Engineer: The target is Ribonuclease H: MAAGKKVYAVAVGRKPGIYHRWDLAKAQVYGFPGARYKGFAVEQEARAWLAEIAAGGGAAAGPSSRRSPAGKPARKPQAAGPPPDGPEGVVTIYTDGGVQGNPGPGGYGVVQLYNGESRELAGGFRLTTNNRMELMACIVALSELEHRDKPVRLYSDSSYVVNGINKGWAVNWRRRGWRKSDGQPALNRDLWGQLLDLLAERQVEFYWVRGHAGNHFNERCDQLAVASARRPGLPVDVEYEKTITAR

The starting minibinder is: MSIVEILRKLVERSKEMSREEKVLLLRILNQVIGIYRKNLGKSEKILRDYYELKKLKSVFLEKNEGIEEDAAQ

Here is the predicted structure of the unmutated complex.
Amino acid sequence: MAAGKKVYAVAVGRKPGIYHRWDLAKAQVYGFPGARYKGFAVEQEARAWLAEIAAGGGAAAGPSSRRSPAGKPARKPQAAGPPPDGPEGVVTIYTDGGVQGNPGPGGYGVVQLYNGESRELAGGFRLTTNNRMELMACIVALSELEHRDKPVRLYSDSSYVVNGINKGWAVNWRRRGWRKSDGQPALNRDLWGQLLDLLAERQVEFYWVRGHAGNHFNERCDQLAVASARRPGLPVDVEYEKTITAR
Amino acid sequence: MSIVEILRKLVERSKEMSREEKVLLLRILNQVIGIYRKNLGKSEKILRDYYELKKLKSVFLEKNEGIEEDAAQ
């Protein structure tokens, strides 16, 4: 039953608060980095949820996410409520990453969906690679996971990441001292190690999605990644830049 | 012929390529996509070509299981 949600709480957005129409809440969250919101049947539940976030958020406040220049609200015929999220009781995550050039300035984007709650994460680096940003998106998504006790379905258009996990390549590389079957070093061992460690403590399934084939959340992650890569003052991908400096 | 059209034709024929040729094509696709990312906002054609290139990469990966730029060697 999708009916019954009449109130929308925005915990993180342009103007946090409680909204009684989806178009007003959408204006606060679409295009806002780190946006967090949830729909409810009654206002009292929305207030309780915001109070819950405020009580817990002070202790776990992370660094602010990069601002997203995209995602300006648009007036159009309104759908009732927000887009459907994934299965109940499962955290649904979409990730994407990419660079300008390769290597070059890069970014990643994450959309996390759970029980009608939506959260966006993004960041970037001044000099990195496509595959590093795809891995970083997954690492950030799982490191920042709000619902650590819930199963996760993670969707990525990176066959490098999805095959690396689902076909056991990353586990095998680590077992062999980070060497591929042809004897060459496996790249990105720092990030693969971090990802494998996160996965050991979480119930996560990886799914491949075709990029830009109409999946709204995959396209949103791409927008976040592109926007992040364009920001001034991007941090250094320390482990990547060590590898190009040593050679 | 545009770079997008050249790459489309290569992807259409890619199933018959050697593994080494497929890996090279994937690297080229990624490099070209990256160039387009750098130039987004300069024209509507660049944006349309960018989305077409991303779609083309996905088609390539569906046709050519097990091909990865950094992993499948």
């Amino acid at each position: 039953m999708a009916a019954g949600k009449k109130v929308y709480a925005v915990a993180v957005g342009r103007k946090p608060g409680i909204y009684h129409r989806w178009d007003l809440a959408k204006a606060q969250v679409y295009g806002f980095p780190g946006a967090r919101y949830k729909g409810f049947a009654v206002e009292q539940e929305a207030r309780a949820w915001l109070a819950e976030i405020a009580a817990g958020g002070g202790a776990a406040a992370g660094p602010s996410s990069r601002r997203s220049p995209a995602g300006k609200p648009a007036r159009k015929p309104q759908a009732a409520g927000p887009p459907p999220d994934g299965p109940e009781g499962v955290v649904t995550i979409y990730t994407d990453g990419g660079v300008q050039g390769n290597p070059g300035p890069g970014g990643y984007g994450v959309v996390q969906l759970y029980n009608g709650e939506s959260r966006e994460l993004a960041g970037g680096f001044r000099l990195t690679t496509n595959n590093r940003m795809e891995l970083m998106a997954c690492i950030v998504a799982l490191s920042e996971l709000e619902h650590r006790d819930k199963p996760v379905r993670l969707y990525s258009d990176s066959s490098y990441v999805v095959n690396g996990i689902n076909k056991g390549w990353a586990v095998n590389w680590r077992r062999r001292g980070w060497r591929k079957s042809d004897g060459q070093p496996a790249l990105n061992r720092d990030l693969w190690g971090q990802l494998l460690d996160l996965l050991a403590e979480r119930q996560v399934e990886f799914y491949w999605v075709r990029g830009h084939a109409g999946n709204h959340f995959n396209e949103r992650c791409d927008q976040l990644a592109v926007a992040s890569a364009r920001r001034p003052g991007l941090p250094v991908d320390v482990e990547y830049e060590k590898t190009i400096t040593a050679r | 012929m545009s770079i997008v059209e050249i790459l489309r034709k290569l992807v259409e024929r890619s199933k018959e390529m050697s593994r080494e040729e497929k890996v090279l094509l994937l690297r080229i696709l990624n490099q070209v996509i990256g160039i387009y990312r750098k130039n987004l906002g300069k024209s509507e054609k660049i944006l349309r070509d960018y989305y077409e290139l991303k779609k083309l990469k996905s088609v390539f990966l569906e046709k050519n299981e097990g091909i990865e730029e950094d992993a499948a060697q």

Analyst: Every structure and binding outcome here is a computer prediction, not a measurement.

Engineer: The first design makes three binder edits: Tyr50→Arg, Tyr51→Gln and Glu68→Gln. On the target, Tyr50 hydrogen-bonds to Asp222, Tyr51 rests against His212, and Glu68 hydrogen-bonds to Ser159, Asn163 and the Tyr160 backbone while lying against Trp169. Would they help or hurt?

Analyst: Hurt, badly, in the prediction. No reliable bound arrangement emerges. Three interface residues change together, so none can be singled out, and the starting design remains the incumbent.

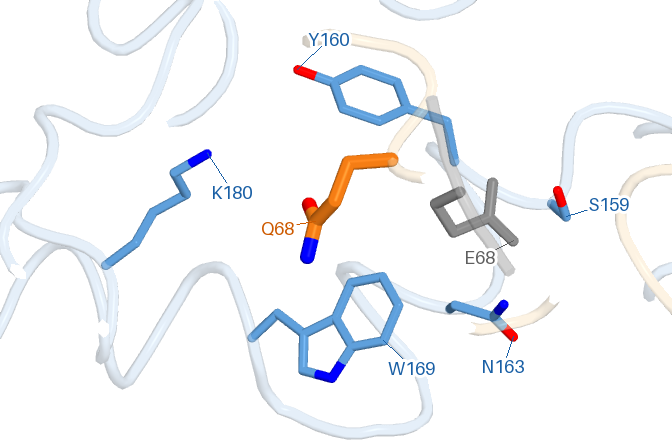
Glu68→Gln beside target Ser159, Tyr160, Asn163 and Trp169, with the old side chain gray, the new one orange and target residues blue. Only one of the repeated predictions is pictured each time, with dashes for its possible hydrogen bonds; the description keeps to bonds found in a majority of the models.

Engineer: Imagine only Tyr50→Phe, removing the hydroxyl from the ring that meets target Asp222. How would affinity compare?

Analyst: Predicted affinity is far lower. Phenylalanine only grazes Asp222, and binder Gly34 and Lys38 lose their contacts with target Gly101 and Gln100. The hydroxyl's bond to the carboxylate probably helps seat the whole binder.

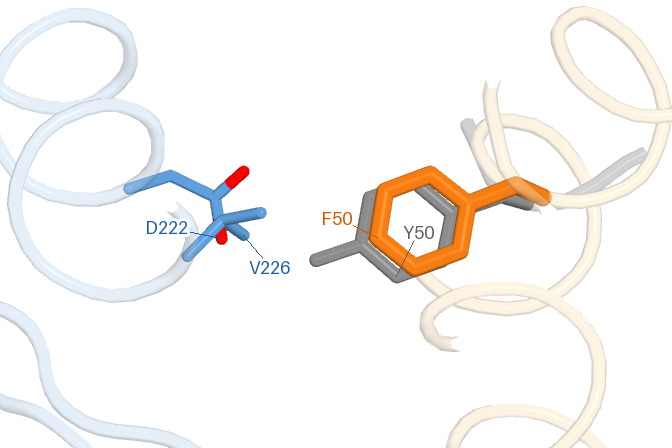
Tyr50→Phe beside target Asp222 and Val226.

Engineer: Next come Leu40→Trp, Val59→Gln and Ala71→Ile. Leu40 lies against target Val226, its backbone bonded to Arg230, while Val59 and Ala71 just brush target Arg210 and Lys180. Does this outperform the incumbent?

Analyst: No, they are predicted to perform alike. Trp40 keeps leucine's contacts and adds target Gln223, Gln59 finds no lasting partner, and the Ile71 backbone bonds to target Asn131. Gains and losses elsewhere may cancel. The edits are dropped.

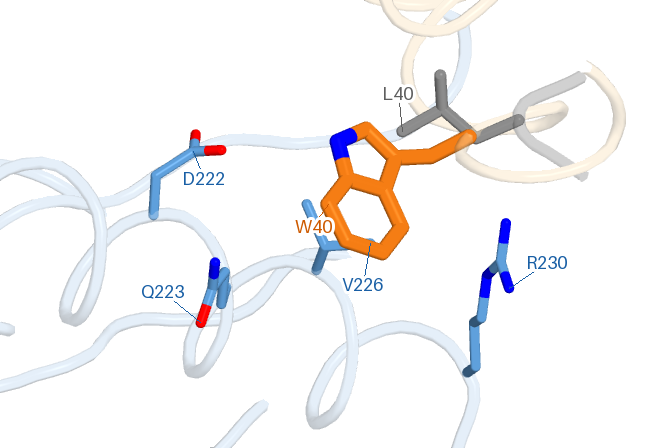
Leu40→Trp beside target Gln223, Val226 and Arg230.

Engineer: Ala72, in the binder's tail, touches target Trp169. True or false: Ala72→Pro would favor binding.

Analyst: True, as modelled, and this becomes the incumbent. Proline touches both Trp169 and Trp173 on the target. Its ring likely suits those flat aromatic faces, and it may also stiffen the tail.

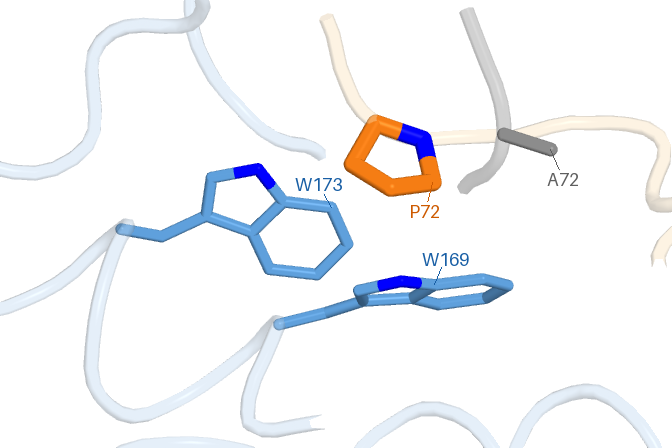
Ala72→Pro beside target Trp169 and Trp173.

Engineer: Would Tyr51→Thr with Ser58→Val help or hurt? Tyr51 leans on target His212, and Ser58 nestles against target Trp208 and Arg210, hydrogen-bonding to the Gly211 backbone.

Analyst: They are expected to hurt greatly. Thr51 loses steady contact, and Val58 only skims the target. Threonine is probably too short and valine lacks serine's hydroxyl, but their shares of the loss can't be separated.

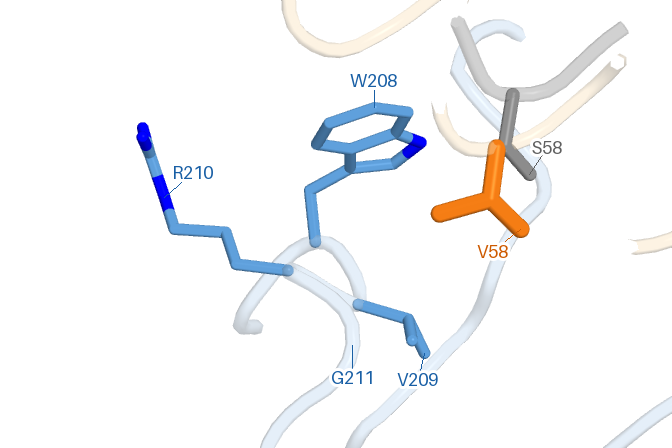
Ser58→Val beside target Trp208, Val209, Arg210 and Gly211.

Engineer: Picture the incumbent with Glu62→Phe and Pro72→Tyr. Glu62 touches target Trp208 and forms a salt bridge with Arg210, and Pro72 meets the target's Trp169 and Trp173. Where would affinity land?

Analyst: Lower, by prediction, so Pro72 stays. Phe62 still touches Trp208 but cannot form the salt bridge, and Tyr72 leaves the tryptophans, just grazing target Lys180. Either loss could explain the drop.

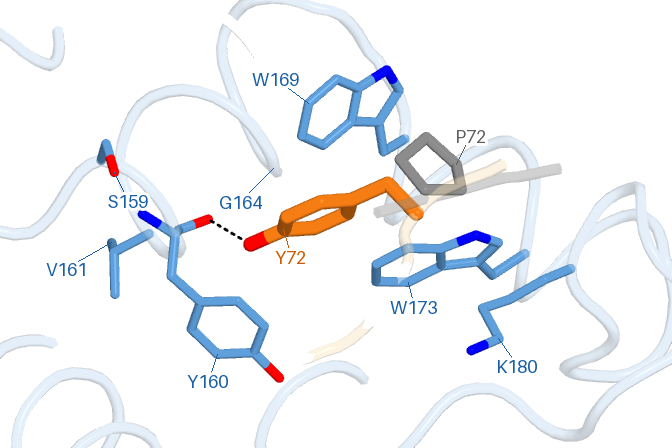
Pro72→Tyr with target Tyr160, Trp169, Trp173 and Lys180.

Engineer: Does Glu68→Asn alone beat the incumbent? The glutamate hydrogen-bonds to target Ser159, Asn163 and the Tyr160 backbone.

Analyst: No, it is predicted to underperform. Asparagine still lies against Tyr160 but makes none of those bonds. The site seems to need glutamate's reach, its charged pair of acceptor oxygens, or both.

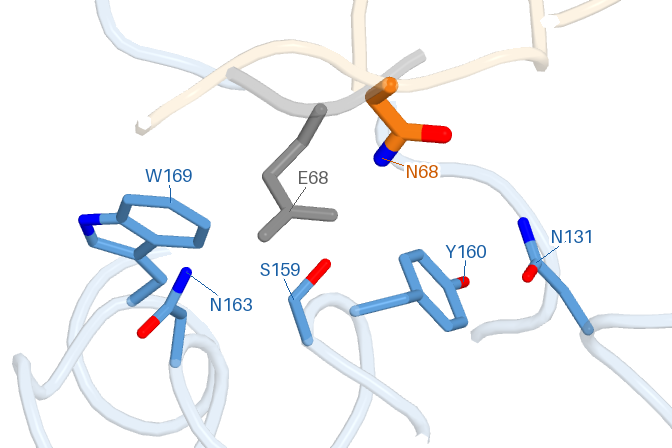
Glu68→Asn beside target Ser159, Tyr160, Asn163 and Trp169.

Engineer: Asn30 only brushes target Asn130, and Lys55 does the same to target Gly211 and His212. True or false: Asn30→Lys with Lys55→Phe would favor binding.

Analyst: False; the pair is predicted to disfavor it strongly. Lys30 makes only glancing contacts, Phe55 settles against target Ala213, and binder Lys54 gains a salt bridge to target Asp157. These contacts don't explain the decline.

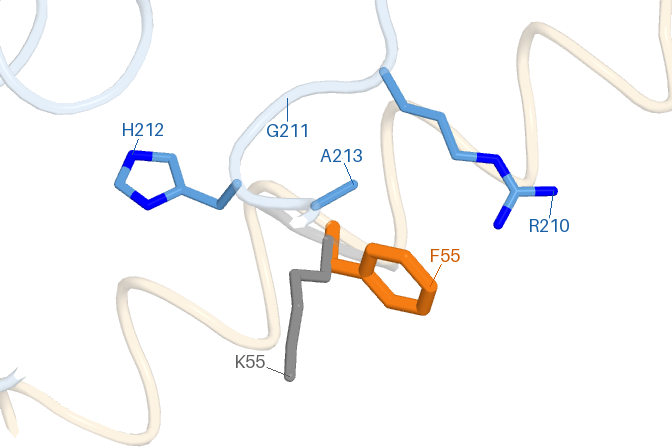
Lys55→Phe beside target Arg210, Gly211, His212 and Ala213.

Engineer: Would Gln31→Glu plus Glu68→Gln help or hurt? Gln31 hydrogen-bonds to the backbone of target Asn102, and Glu68 has its bonds around target Ser159 and Asn163.

Analyst: Hurt, and heavily, in the prediction. Glu31 loses its bond, perhaps because a carboxylate cannot donate one. Gln68 lies against target Tyr160 and Trp169 but loses its bonds despite having glutamate's length. That suggests the carboxylate matters at 68, though neither edit is isolated here.

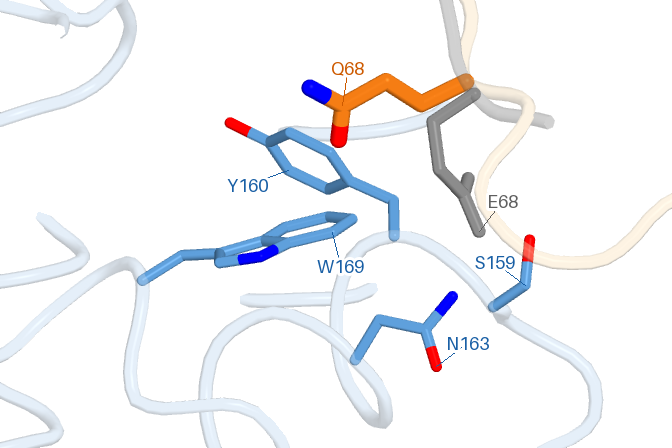
Glu68→Gln beside target Ser159, Tyr160, Asn163 and Trp169.

Engineer: Suppose we combine Glu62→Asp, Glu68→Leu and Asp70→Gly. Glu62 pairs with target Arg210, Glu68 bonds around target Ser159, and Asp70 bonds to target Asn131 while touching Tyr160 and Leu187. How would affinity compare?

Analyst: Expected affinity is far lower, and the binder has no dependable placement. Shortening one acidic side chain and removing two others plausibly costs too many polar contacts.

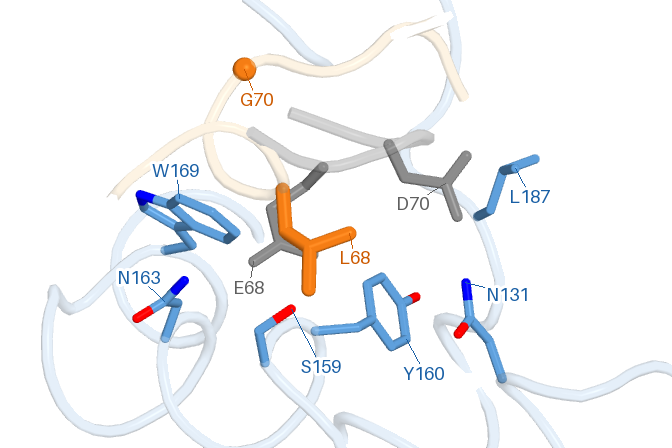
Glu68→Leu and Asp70→Gly laid onto the incumbent's pose, with target Asn131, Ser159, Asn163 and Leu187.

Engineer: Glu69 has no lasting contact with the target. Does Glu69→Arg outperform the incumbent?

Analyst: No, it is predicted to do far worse, with the binding mode left uncertain. No lost contact accounts for that. One possibility is that the acidic tail suits a target region bearing Lys167 and Lys180, and reversing a charge spoils the match.

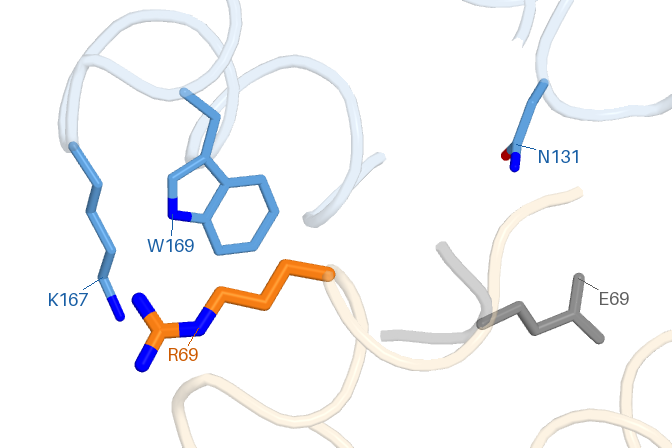
Glu69→Arg laid onto the incumbent's pose, with target Asn131, Lys167 and Trp169.

Engineer: True or false: Asp70→Ser alone would favor binding. This is the aspartate that meets target Asn131, Tyr160 and Leu187.

Analyst: False; predicted binding suffers greatly, and no trustworthy complex emerges. Serine is polar but shorter and uncharged. As the design containing Gly70 also fares poorly, the carboxylate probably helps anchor the tail.

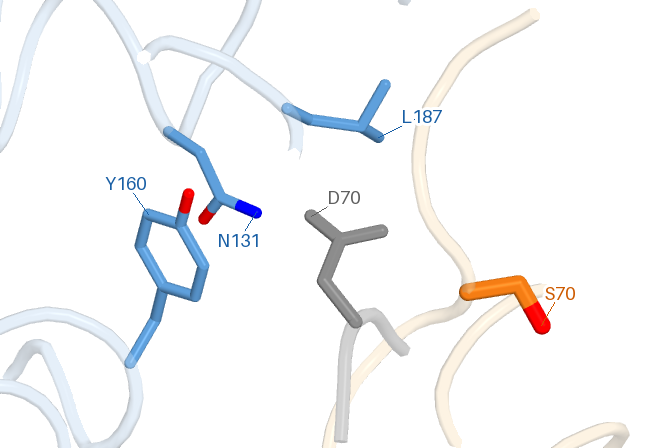
Asp70→Ser laid onto the incumbent's pose, with target Asn131, Tyr160 and Leu187.

Engineer: Leu61 rests against target Ser159, and Gln73 skims target Arg176 and Ser181. Would Leu61→His with Gln73→Asp help or hurt?

Analyst: Help, according to the prediction, and both join the incumbent. His61 keeps the Ser159 contact and adds a hydrogen bond to it, while binder Lys54 gains a salt bridge to target Asp157. Asp73 sits near the like-charged target Asp182, which looks unfavorable. Histidine's bond is a plausible benefit, but the credit belongs to the pair.

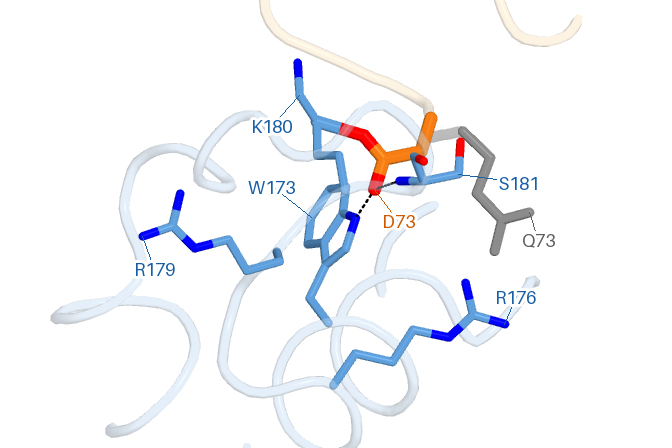
Gln73→Asp with target Arg176, Arg179, Lys180 and Ser181.

Engineer: Imagine only Asp73→Asn, removing that charge beside target Asp182. How would affinity compare?

Analyst: Predicted affinity is roughly unchanged. Asparagine touches Asp182 and hydrogen-bonds to it, yet brings no clear gain. The chain's end may be mobile enough that neither the repulsion nor the bond counts for much. Asp73 stays.

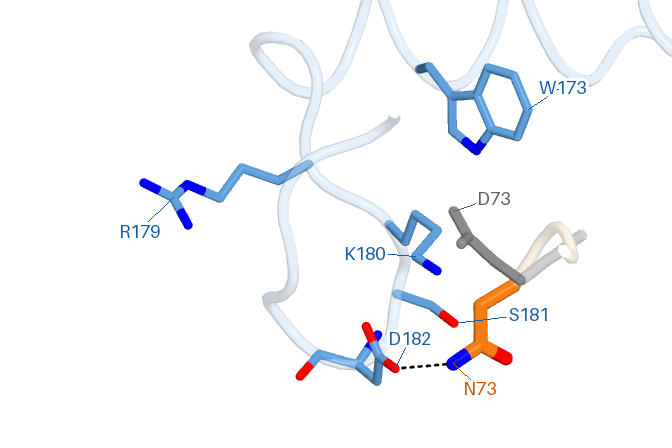
Asp73→Asn beside target Lys180, Ser181 and Asp182.

Engineer: Now take Asn30→Asp, Arg37→Met and Ala71→Gly. Asn30 brushes target Asn130, and Ala71 brushes target Trp173. Arg37 lies along target Gly98, Val99 and Val226, with hydrogen bonds to Val99, Asn130 and Arg230. Does this design outperform the incumbent?

Analyst: Yes, it is predicted to, and all three edits are kept. Asp30 now hydrogen-bonds to Asn130. Met37 gives up arginine's bonds but keeps its close contacts and adds target Gln100, while Gly71 touches the target only lightly. A flexible nonpolar chain may suit the valine-lined patch, with Asp30 taking over at Asn130, though no edit is tested alone.

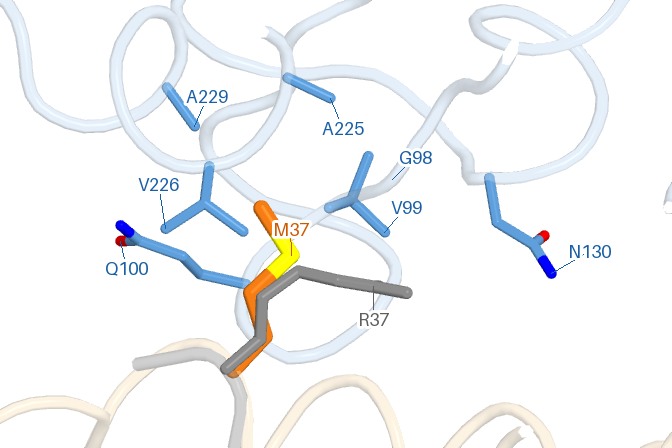
Arg37→Met with target Gly98, Val99, Gln100, Asn130 and Val226.

Engineer: Gly71 skims target Trp169, Trp173 and Lys180. True or false: Gly71→Ser would favor binding.

Analyst: False; predicted binding is about the same. Serine settles against Trp169, but that small contact apparently adds little. Gly71 stays.

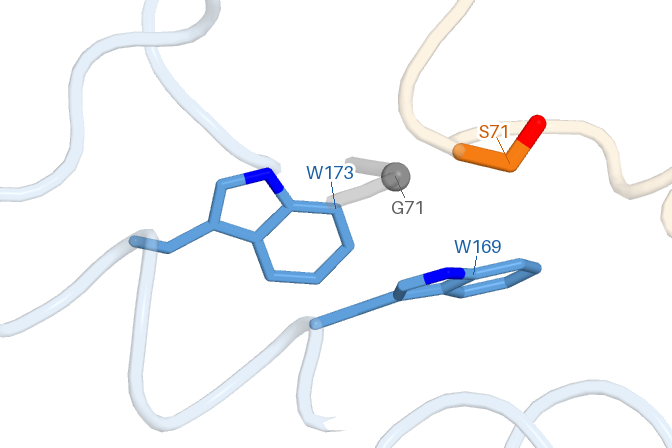
Gly71→Ser beside target Trp169 and Trp173.

Engineer: Which design is best overall?

Analyst: The one carrying Asn30→Asp, Arg37→Met, Leu61→His, Ala71→Gly, Ala72→Pro and Gln73→Asp. It is predicted to bind far better than the start, with a confidently modelled interface.

Its sequence is: MSIVEILRKLVERSKEMSREEKVLLLRILDQVIGIYMKNLGKSEKILRDYYELKKLKSVFHEKNEGIEEDGPD

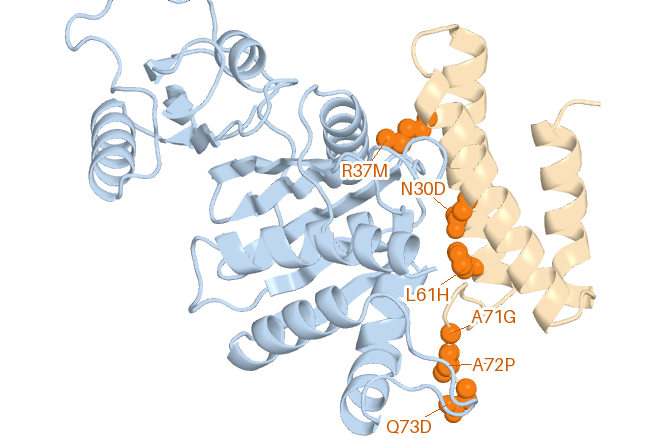
The final complex, with the target pale blue, the binder pale orange and side chains that differ from the start as orange spheres.

Engineer: What does this target want from a binder?

Analyst: On the binder's third helix, the predictions favor tyrosine at 50, its hydroxyl bonded to target Asp222. The best design also keeps Tyr51 against target His212, Lys54 paired with target Asp96 and Asp222, a small Ser58 bonded to target Gly211, His61 against target Ser159, and Glu62 paired with target Arg210. None of those is tested alone.

On the second helix, they favor the combination of Asp30 bonding to target Asn130 and nonpolar Met37 against target Val99 and Val226. Binder Gln31 and Gly34 bond to the target backbone at Asn102 and Gly101.

In the tail, they favor acidic side chains: Glu68 for target Ser159, Tyr160 and Asn163, Glu69, which ends up bonded to target Asn131, and Asp70, which ends up paired with target Lys180. A compact proline at 72 suits target Trp169. Binder positions 40, 59, 71 and 73 appear more tolerant.

The predictions argue against removing the Tyr50 hydroxyl, neutralizing 68 or 70, or putting a positive charge at 69. They also give no reason to count on added bulk or an extra contact alone to improve binding.